Designing a minibinder against MraZ

The target is the transcriptional regulator MraZ from Candidatus Cloacimonadota, and the sequence used here may represent one domain of the protein.

Target sequence: MVKSGEKKGESLSLSGCHSHSVDHKGRIFIPSKLRKKVIDKNKRTVAVTRGFDKCLSIYSLTVWKEFEGKLLALPQSKRKNRFIVRYFLENKEEVEVDSQGRIKIPQHLLDYAVIEKEVIIAGVLNRIEVWNPEIHKKEIEGMESIKDEILESLEI

The binding site is largely helical. One part includes target residues F67, K70, L71, K80, I84, Y87 and F88, and another runs along the target's C-terminal stretch through M143, I146, E149, I150, S153 and L154. Target loops contribute F52, D53, L74, L125 and N126, with R127 on the adjoining strand.

The binder is a 92-residue minibinder that faces this site with its helices 2, 3 and 4.

Starting design: GEAERRRARLEIAFRIARREMGDFVTEEQLERIERRIRKLAEERPLTPNQLFNIFFRLFFRYSGSPGNPERFSSAADGFMFNMMIEFLADFQ

This is the structural model for those sequences.
Amino acid sequence: MVKSGEKKGESLSLSGCHSHSVDHKGRIFIPSKLRKKVIDKNKRTVAVTRGFDKCLSIYSLTVWKEFEGKLLALPQSKRKNRFIVRYFLENKEEVEVDSQGRIKIPQHLLDYAVIEKEVIIAGVLNRIEVWNPEIHKKEIEGMESIKDEILESLEI
Amino acid sequence: GEAERRRARLEIAFRIARREMGDFVTEEQLERIERRIRKLAEERPLTPNQLFNIFFRLFFRYSGSPGNPERFSSAADGFMFNMMIEFLADFQ
Repeated sequence: MVKSGEKKGESLSLSGCHSHSVDHKGRIFIPSKLRKKVIDKNKRTVAVTRGFDKCLSIYSLTVWKEFEGKLLALPQSKRKNRFIVRYFLENKEEVEVDSQGRIKIPQHLLDYAVIEKEVIIAGVLNRIEVWNPEIHKKEIEGMESIKDEILESLEI
Repeated sequence: GEAERRRARLEIAFRIARREMGDFVTEEQLERIERRIRKLAEERPLTPNQLFNIFFRLFFRYSGSPGNPERFSSAADGFMFNMMIEFLADFQ
């Protein structure tokens, strides 16, 4: 259980990163606090796809259908839009959350995100992100150097 | 050039942020946010994820602890989606 608002009170999205092992079958545990983001009432199926970065995103099916609707509304005459639609829809998988709170991530998604033995699991707005720990660390370190500059710029 | 392209992308991000999140700050605050981000972008290239997070933090800070966090979060989702539409293809 992650206490919100302590040392990371400036996190404007969901706080709390969780380190977990990937088992030999490619399953990861979803922390119970984060499960309510992706499990609709009476539905244990979630959508897993490529993330906004070099990571994976997990959505509830309700959130996924809203996202999918926005993708399908994009004008298909534009190459950029066709690429984005392929990026998310061709690589989306629906997987079940088992009774122990685990999901099996298909190998092609593990390969995309360069996930092997460990993951960082983070709640972000309306989704869960799953990261290779080294890639996540580099992203966090980049943001920390920018954060000090942002705090200084808030003086009026 | 690449620098010119980055500046053009930044102005697109500002337009999206104004549309999706502008109701949470005053015009004066929004201009300060944009001015600061423009200055940061001159000093270093920013990834779209970094840019989104910078905008999100500044909007959240100027709005205070939101009295309507669901509305703020919904606006942020729209902002992120539109940023993704504009910039994700450039990473491939």

Every structure and outcome here comes from a prediction model, and none from an assay. Each variant is built on the running best and compared with it, beginning with the starting design.

1. The first variant combines Q50E, I54N and A76R, and it underperforms in silico. In the starting design, binder Q50 rests against target M143, binder I54 against target I146 and I150, and binder A76 against target L125. All of these partners are hydrophobic, and the substitutions offer them charged or polar groups, which are costly to bury. That mismatch is a plausible cause, but the model cannot place the variant reliably, so there are no new contacts to check it against. The starting design stays.

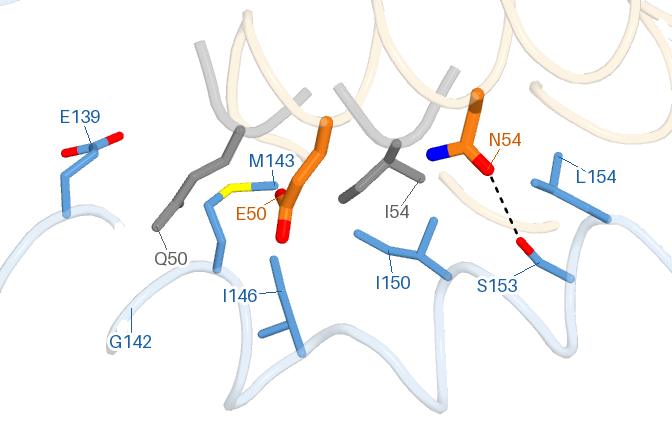
Q50E and I54N near target M143, I146 and I150, with old side chains in gray, new ones in orange and target residues in blue. The close-ups each come from a single predicted structure, whose polar contacts are dashed; the text goes by what most predictions agree on, which may be fewer bonds.

2. F56L with F81A is predicted to be neutral. On helix 3, binder F56 touches target L12 and L125, and leucine keeps only L125. On helix 4, binder F81 lies against target F67, K70 and L71, and alanine reaches only F67. Binder Y62 and A76 also lose hydrophobic contacts, although binder R57 is no longer close to the like charge of target K147. The contacts do not fully explain why removing two rings costs so little. Neither substitution is kept.

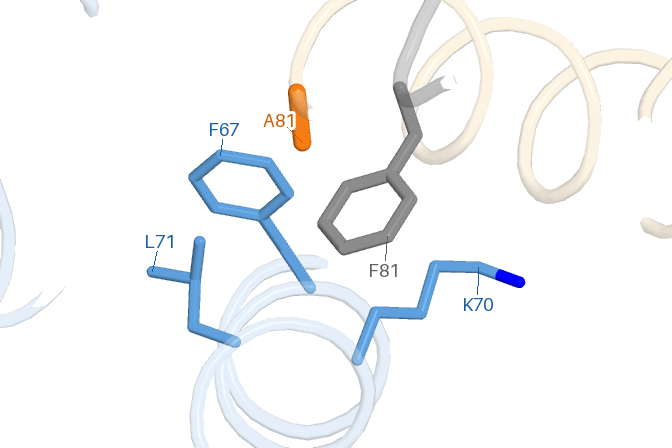
F81A beside target F67, K70 and L71.

3. With A76S and I85L, predicted binding is weaker. Both changes sit on helix 4 and look conservative. Serine adds a hydroxyl where binder A76 meets target L125, while leucine moves the branch point of binder I85, which nestles against target L74 and I84. The variant has no dependable modelled placement, so it is unclear whether polarity, shape or both are responsible. The starting design remains the running best.

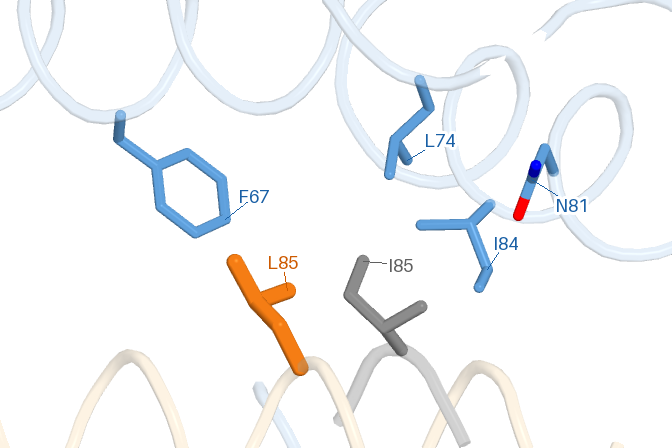
I85L near target L74 and I84, with the variant laid onto the earlier design's pose.

4. A variant carrying L88Y and F91E outperforms the starting design in silico. Near the end of helix 4, binder L88 contacts target Y87 and F88, whereas the tyrosine lies against target K80 and I84. Its ring and hydroxyl may suit a surface that is partly hydrophobic and partly charged. Binder F81 also gains contacts with target Y59 and V63. Position 91 has no lasting target contact as either residue, though glutamate could be more comfortable facing solvent. The two contributions cannot be separated, and both substitutions enter the running best.

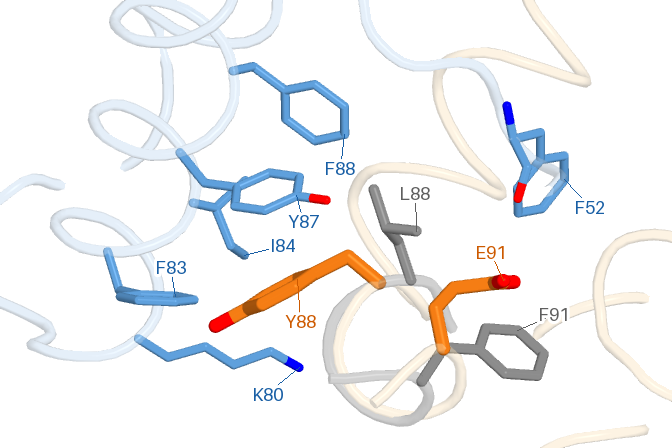
L88Y and F91E with target K80, I84, Y87 and F88.

5. Computed binding goes down with E43F and E86I. Binder E43, on helix 2, sits close to the like charge of target E149, so replacing it looks attractive, but the phenylalanine finds no consistent partner. Binder E86 only brushes target K80, and isoleucine loses even that. The likely lesson is that trading charges for hydrophobic groups achieves little when the new groups have nothing to bury against. The variant is dropped.

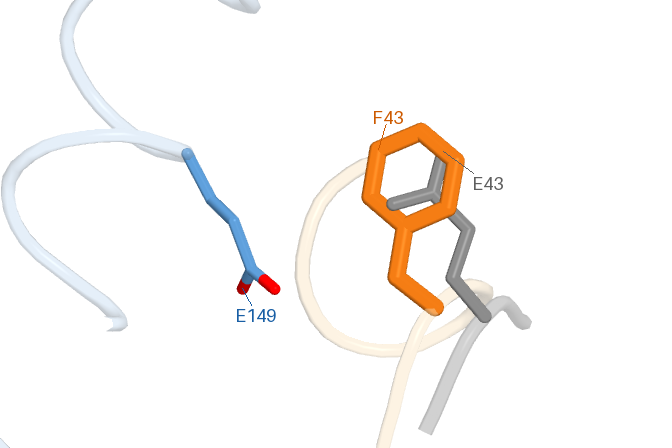
E43F and target E149.

6. Together, R57L, M80Q and M84F are predicted to be beneficial. Binder L57 gives up the arginine's salt bridge with target E10, but still touches target K147 without placing a positive charge beside it. Binder Q80 keeps the methionine's contact with target F52 and forms a hydrogen bond with target R127. Binder F84 trades target F67 for Y87 while keeping target F52 and F88, which puts a ring among rings. The binder also shifts on the target, and the backbone of binder I85 gains a hydrogen bond to target K80. Any of these could contribute, and all three substitutions are carried forward.

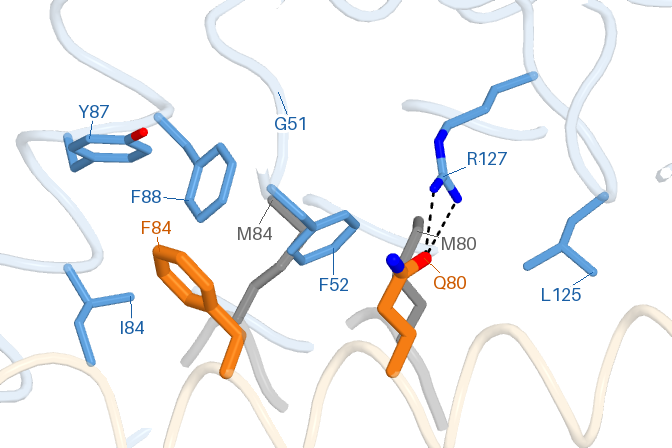
M84F and M80Q among target F52, Y87, F88 and R127.

7. The combination of Q50S, F81W and I85L underperforms in silico. Binder S50 hardly reaches target M143, which the longer glutamine contacts. Binder W81 keeps target F67, K70 and L71 and extends to target F52, L74 and I84, while binder L85 keeps L74 but loses I84. The tryptophan may be crowding its neighbor, although the contacts cannot establish that. A wider reach at one position does not guarantee a better prediction, and the running best is unchanged.

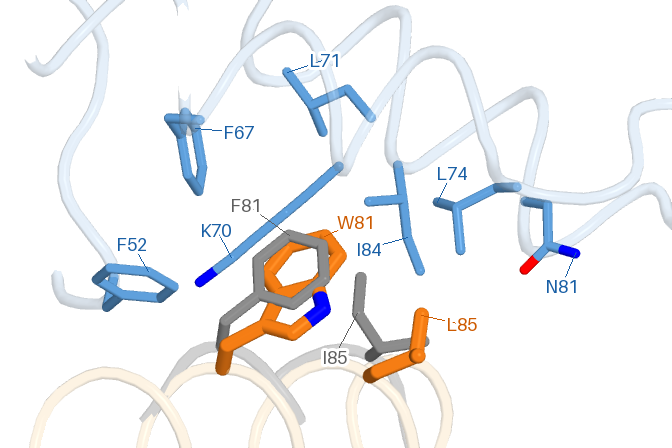
F81W and I85L with target F52, F67, K70, L71, L74 and I84.

8. Predicted binding is weaker for R44H with A76W. Binder R44, in the loop after helix 2, both lies against target I146 and forms a salt bridge with target E149. The shorter, mostly neutral histidine manages only a hydrogen bond to E149. Binder W76 touches target L125 just as alanine does, so its bulk brings no new partner, and neighboring binder D77 loses its own contact with L125. Either change could account for the decline, and neither is kept.

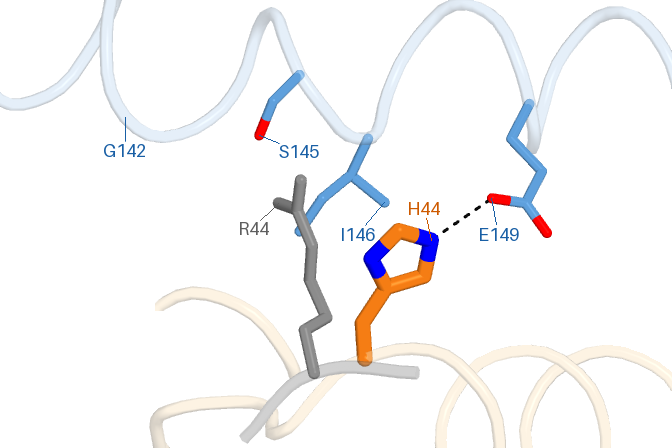
R44H near target I146 and E149.

9. Computed binding goes up with R36I and R61L. On helix 2, binder R36 only grazes target S153, while isoleucine settles against it. On helix 3, binder R61 contacts target L151 and L154, and leucine retains just a light touch on L154. The contacts alone therefore show no clear gain. One possibility is that this leucine-rich end of the target prefers uncharged neighbors to long, flexible arginines. This variant becomes the running best.

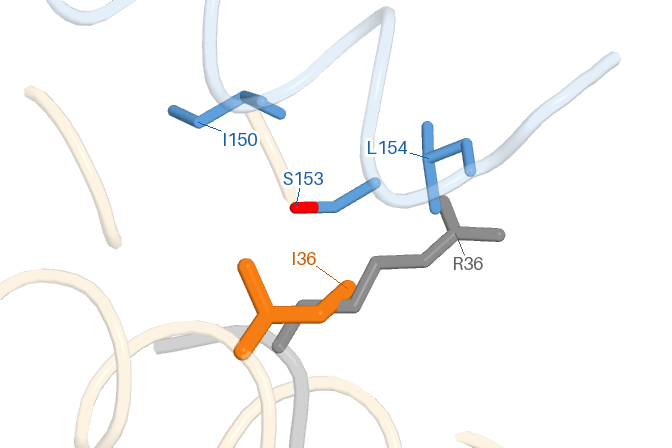
R36I beside target I150, S153 and L154.

10. E43Y and N53H leave predicted binding about the same. Tyrosine removes the like-charge pairing of binder E43 with target E149 but makes only marginal contact there. On helix 3, binder H53 meets target M143 much as the asparagine does, while binder N49 loses contacts with target F52 and D53. As in variant 5, a ring at position 43 finds little to engage. The running best keeps E43 and N53.

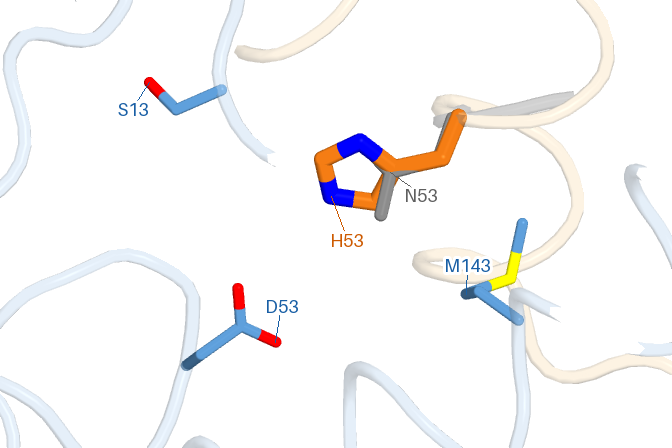
N53H with target S13, D53 and M143.

11. The pair S65G and F84M is predicted to be deleterious. Binder position 65 lies in a loop and has no persistent target contact before or after. Binder F84, by contrast, touches target F52, I84, Y87 and F88, and going back to methionine leaves only F52. New contacts with target K80 from binder E86 and A89 evidently do not compensate. Losing the ring is the likelier cause, though glycine could also loosen the loop. The variant is set aside.

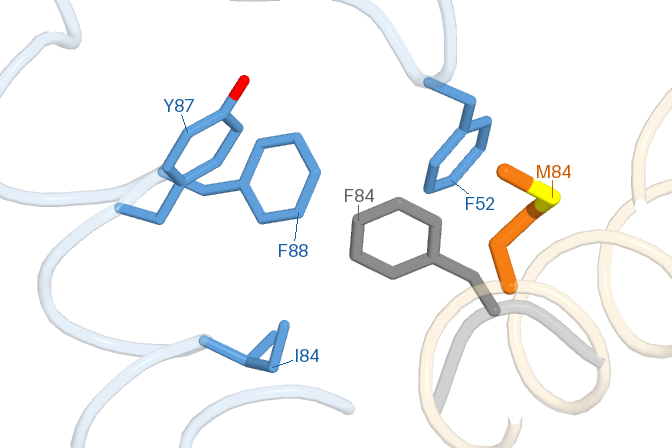
F84M facing target F52, I84, Y87 and F88.

12. With I36F and P69F, computed binding goes down. Binder F36 keeps the isoleucine's contact with target S153 and adds target I150, but nearby binder L40 loses both I150 and E149. The larger ring may simply be displacing an existing interaction. At binder position 69, on helix 4, neither proline nor phenylalanine engages the target consistently, so any effect there is probably indirect. Neither change is retained.

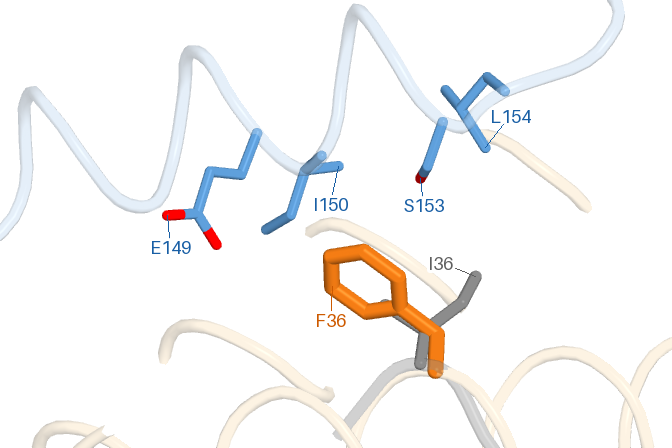
I36F near target E149, I150, S153 and L154.

13. Predicted binding is much weaker with S74V, F84L and E86I, all on helix 4. Binder position 74 only skims target N126 with either side chain, and binder I86 again loses the faint contact with target K80. Binder L84, like the methionine in variant 11, holds on to target F52 but loses target I84, Y87 and F88. Binder D77 also loses its hydrogen bond to target N126. The repeated pattern suggests that position 84 benefits from an aromatic ring, although the size of this drop cannot be assigned to it alone. The running best stands.

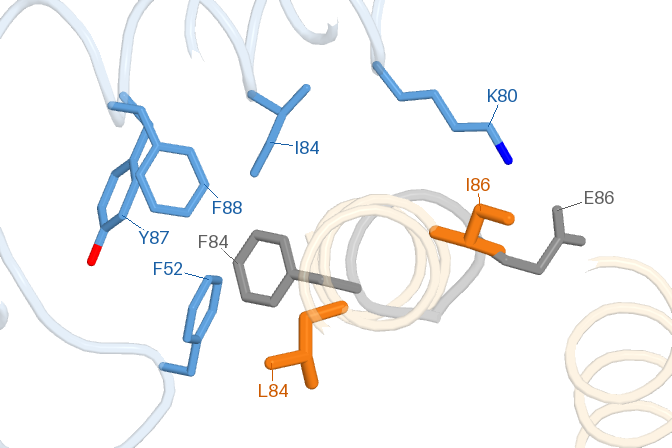
F84L and E86I with target F52, K80, I84, Y87 and F88.

14. Y62L with A76G outperforms the running best in silico. On helix 3, binder L62 contacts target L154 as the tyrosine does, and binder R32 and L58 now reach L154 too. Binder G76 has only a slight contact with target L125, less than alanine makes. Smaller side chains may let the helices seat more closely, which would fit the poorer predictions for variants with arginine, serine or tryptophan at position 76. None of those changes is tested alone, however. Both substitutions are carried forward.

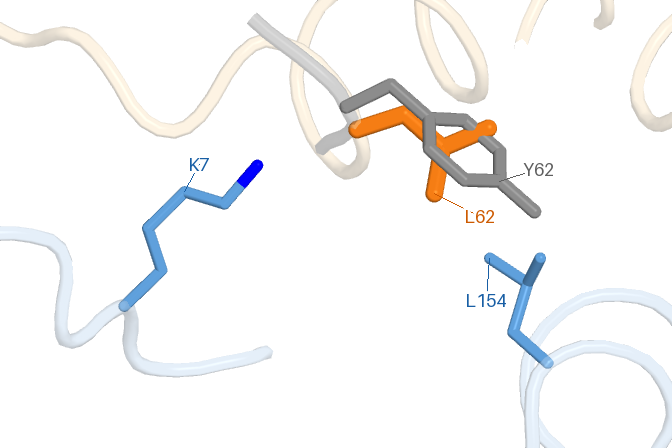
Y62L with target K7 and L154.

15. Computed binding falls sharply with L58G and F60Y. Binder L58 sits against target I150 and L154, and glycine removes those contacts while probably making helix 3 less stable. Binder F60 touches target L12, whereas the tyrosine lies by target D53. The binder shifts, and binder L40 loses target I146 and I150. Disrupting the hydrophobic fit along the target's C-terminal helix is a plausible explanation. The variant is discarded.

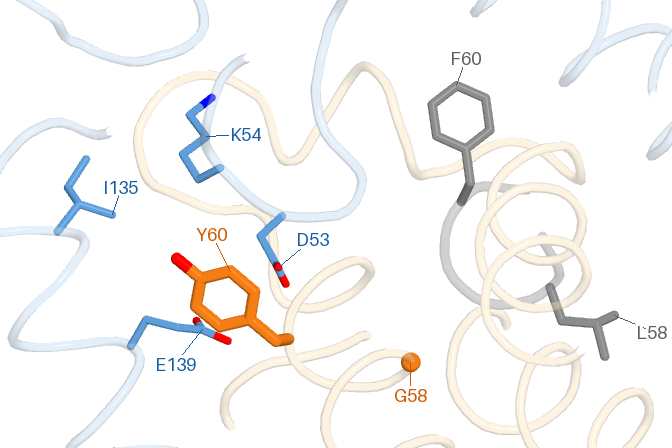
F60Y and L58G, with target D53, K54, I135 and E139 drawn and the old binder laid onto the new pose.

16. F52Y and I85L are predicted to be strongly deleterious. Binder position 52, on helix 3, is only lightly in touch with target L125 with either ring, and binder L85 meets target L74 and I84 as the isoleucine does. Binder L40 loses target I146, but the contacts do not explain so large a decline. Every variant containing I85L has underperformed, which casts suspicion on leucine's shape there, though it always arrives with other changes. The running best is retained.

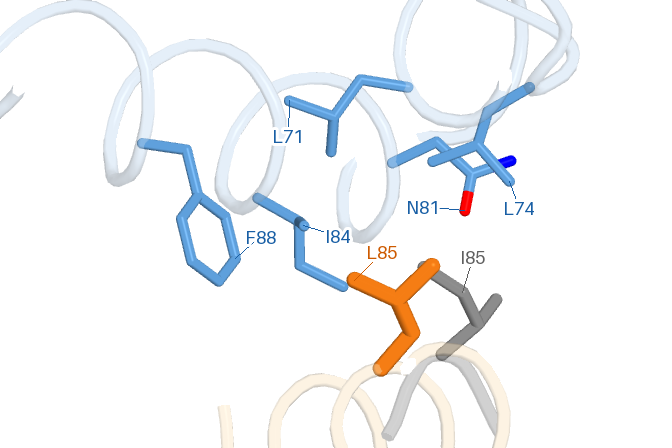
I85L among target L71, L74, I84 and F88.

17. Predicted binding is stronger with F56I, P66S and I85V. Binder I56 gives up the phenylalanine's contact with target L125, and loop position 66 has no stable target contact either way. Binder V85 keeps target L74 and I84, and its backbone hydrogen-bonds to target K80. Valine branches close to the backbone, as isoleucine does and leucine does not, which may suit this spot. Its share of the gain is uncertain, and all three substitutions are kept.

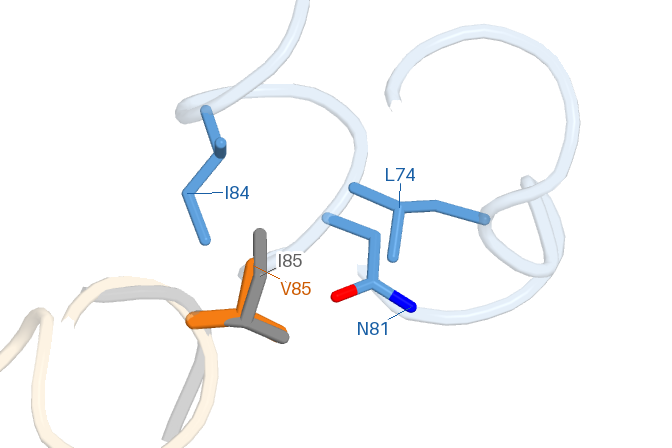
I85V beside target L74, N81 and I84.

Variant 17 is the overall best. Its predicted binding is far stronger than that of the starting design, and the model is confident about its interface. It carries R36I, F56I, R57L, R61L, Y62L, P66S, A76G, M80Q, M84F, I85V, L88Y and F91E.

Final design: GEAERRRARLEIAFRIARREMGDFVTEEQLERIERIIRKLAEERPLTPNQLFNIFILLFFLLSGSSGNPERFSSAGDGFQFNMFVEFYADEQ

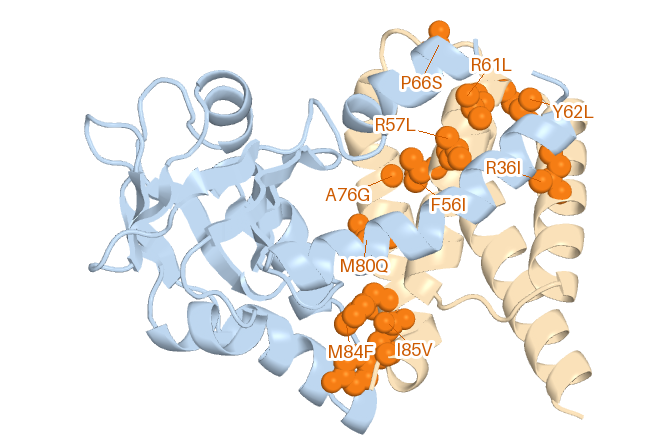
The final complex, with the target in pale blue, the binder in pale orange and side chains that differ from the start as orange spheres.

For this target, the predictions favor two hydrophobic surfaces on the binder. On helix 4, binder F84 meets target F52, I84, Y87 and F88, and an aromatic ring appears to matter there. Beside it, the predictions favor a compact β-branched residue at binder 85 and tyrosine at binder 88. Binder F81 covers target F67, K70, L71 and L74, although one variant tolerates alanine there. On helices 2 and 3, aliphatic residues at binder 40, 54, 57, 58, 61 and 62 line the surface formed by target I146, I150 and L154.

The favored designs also keep polar partners around these surfaces. Binder R44 pairs with target E149, binder N49 with target F52's backbone and D53, binder S74 and D77 with target N126, and binder D77 and Q80 with target R127.

The predictions argue against anything larger than alanine at binder 76, leucine at 85, an aliphatic side chain at 84, and polar or missing side chains at 54 and 58. They also give no reward for hydrophobic groups at binder 43, 69 and 86, which find little or no target surface to cover. Because every variant changes several positions at once, these preferences are inferences, best supported where a pattern repeats.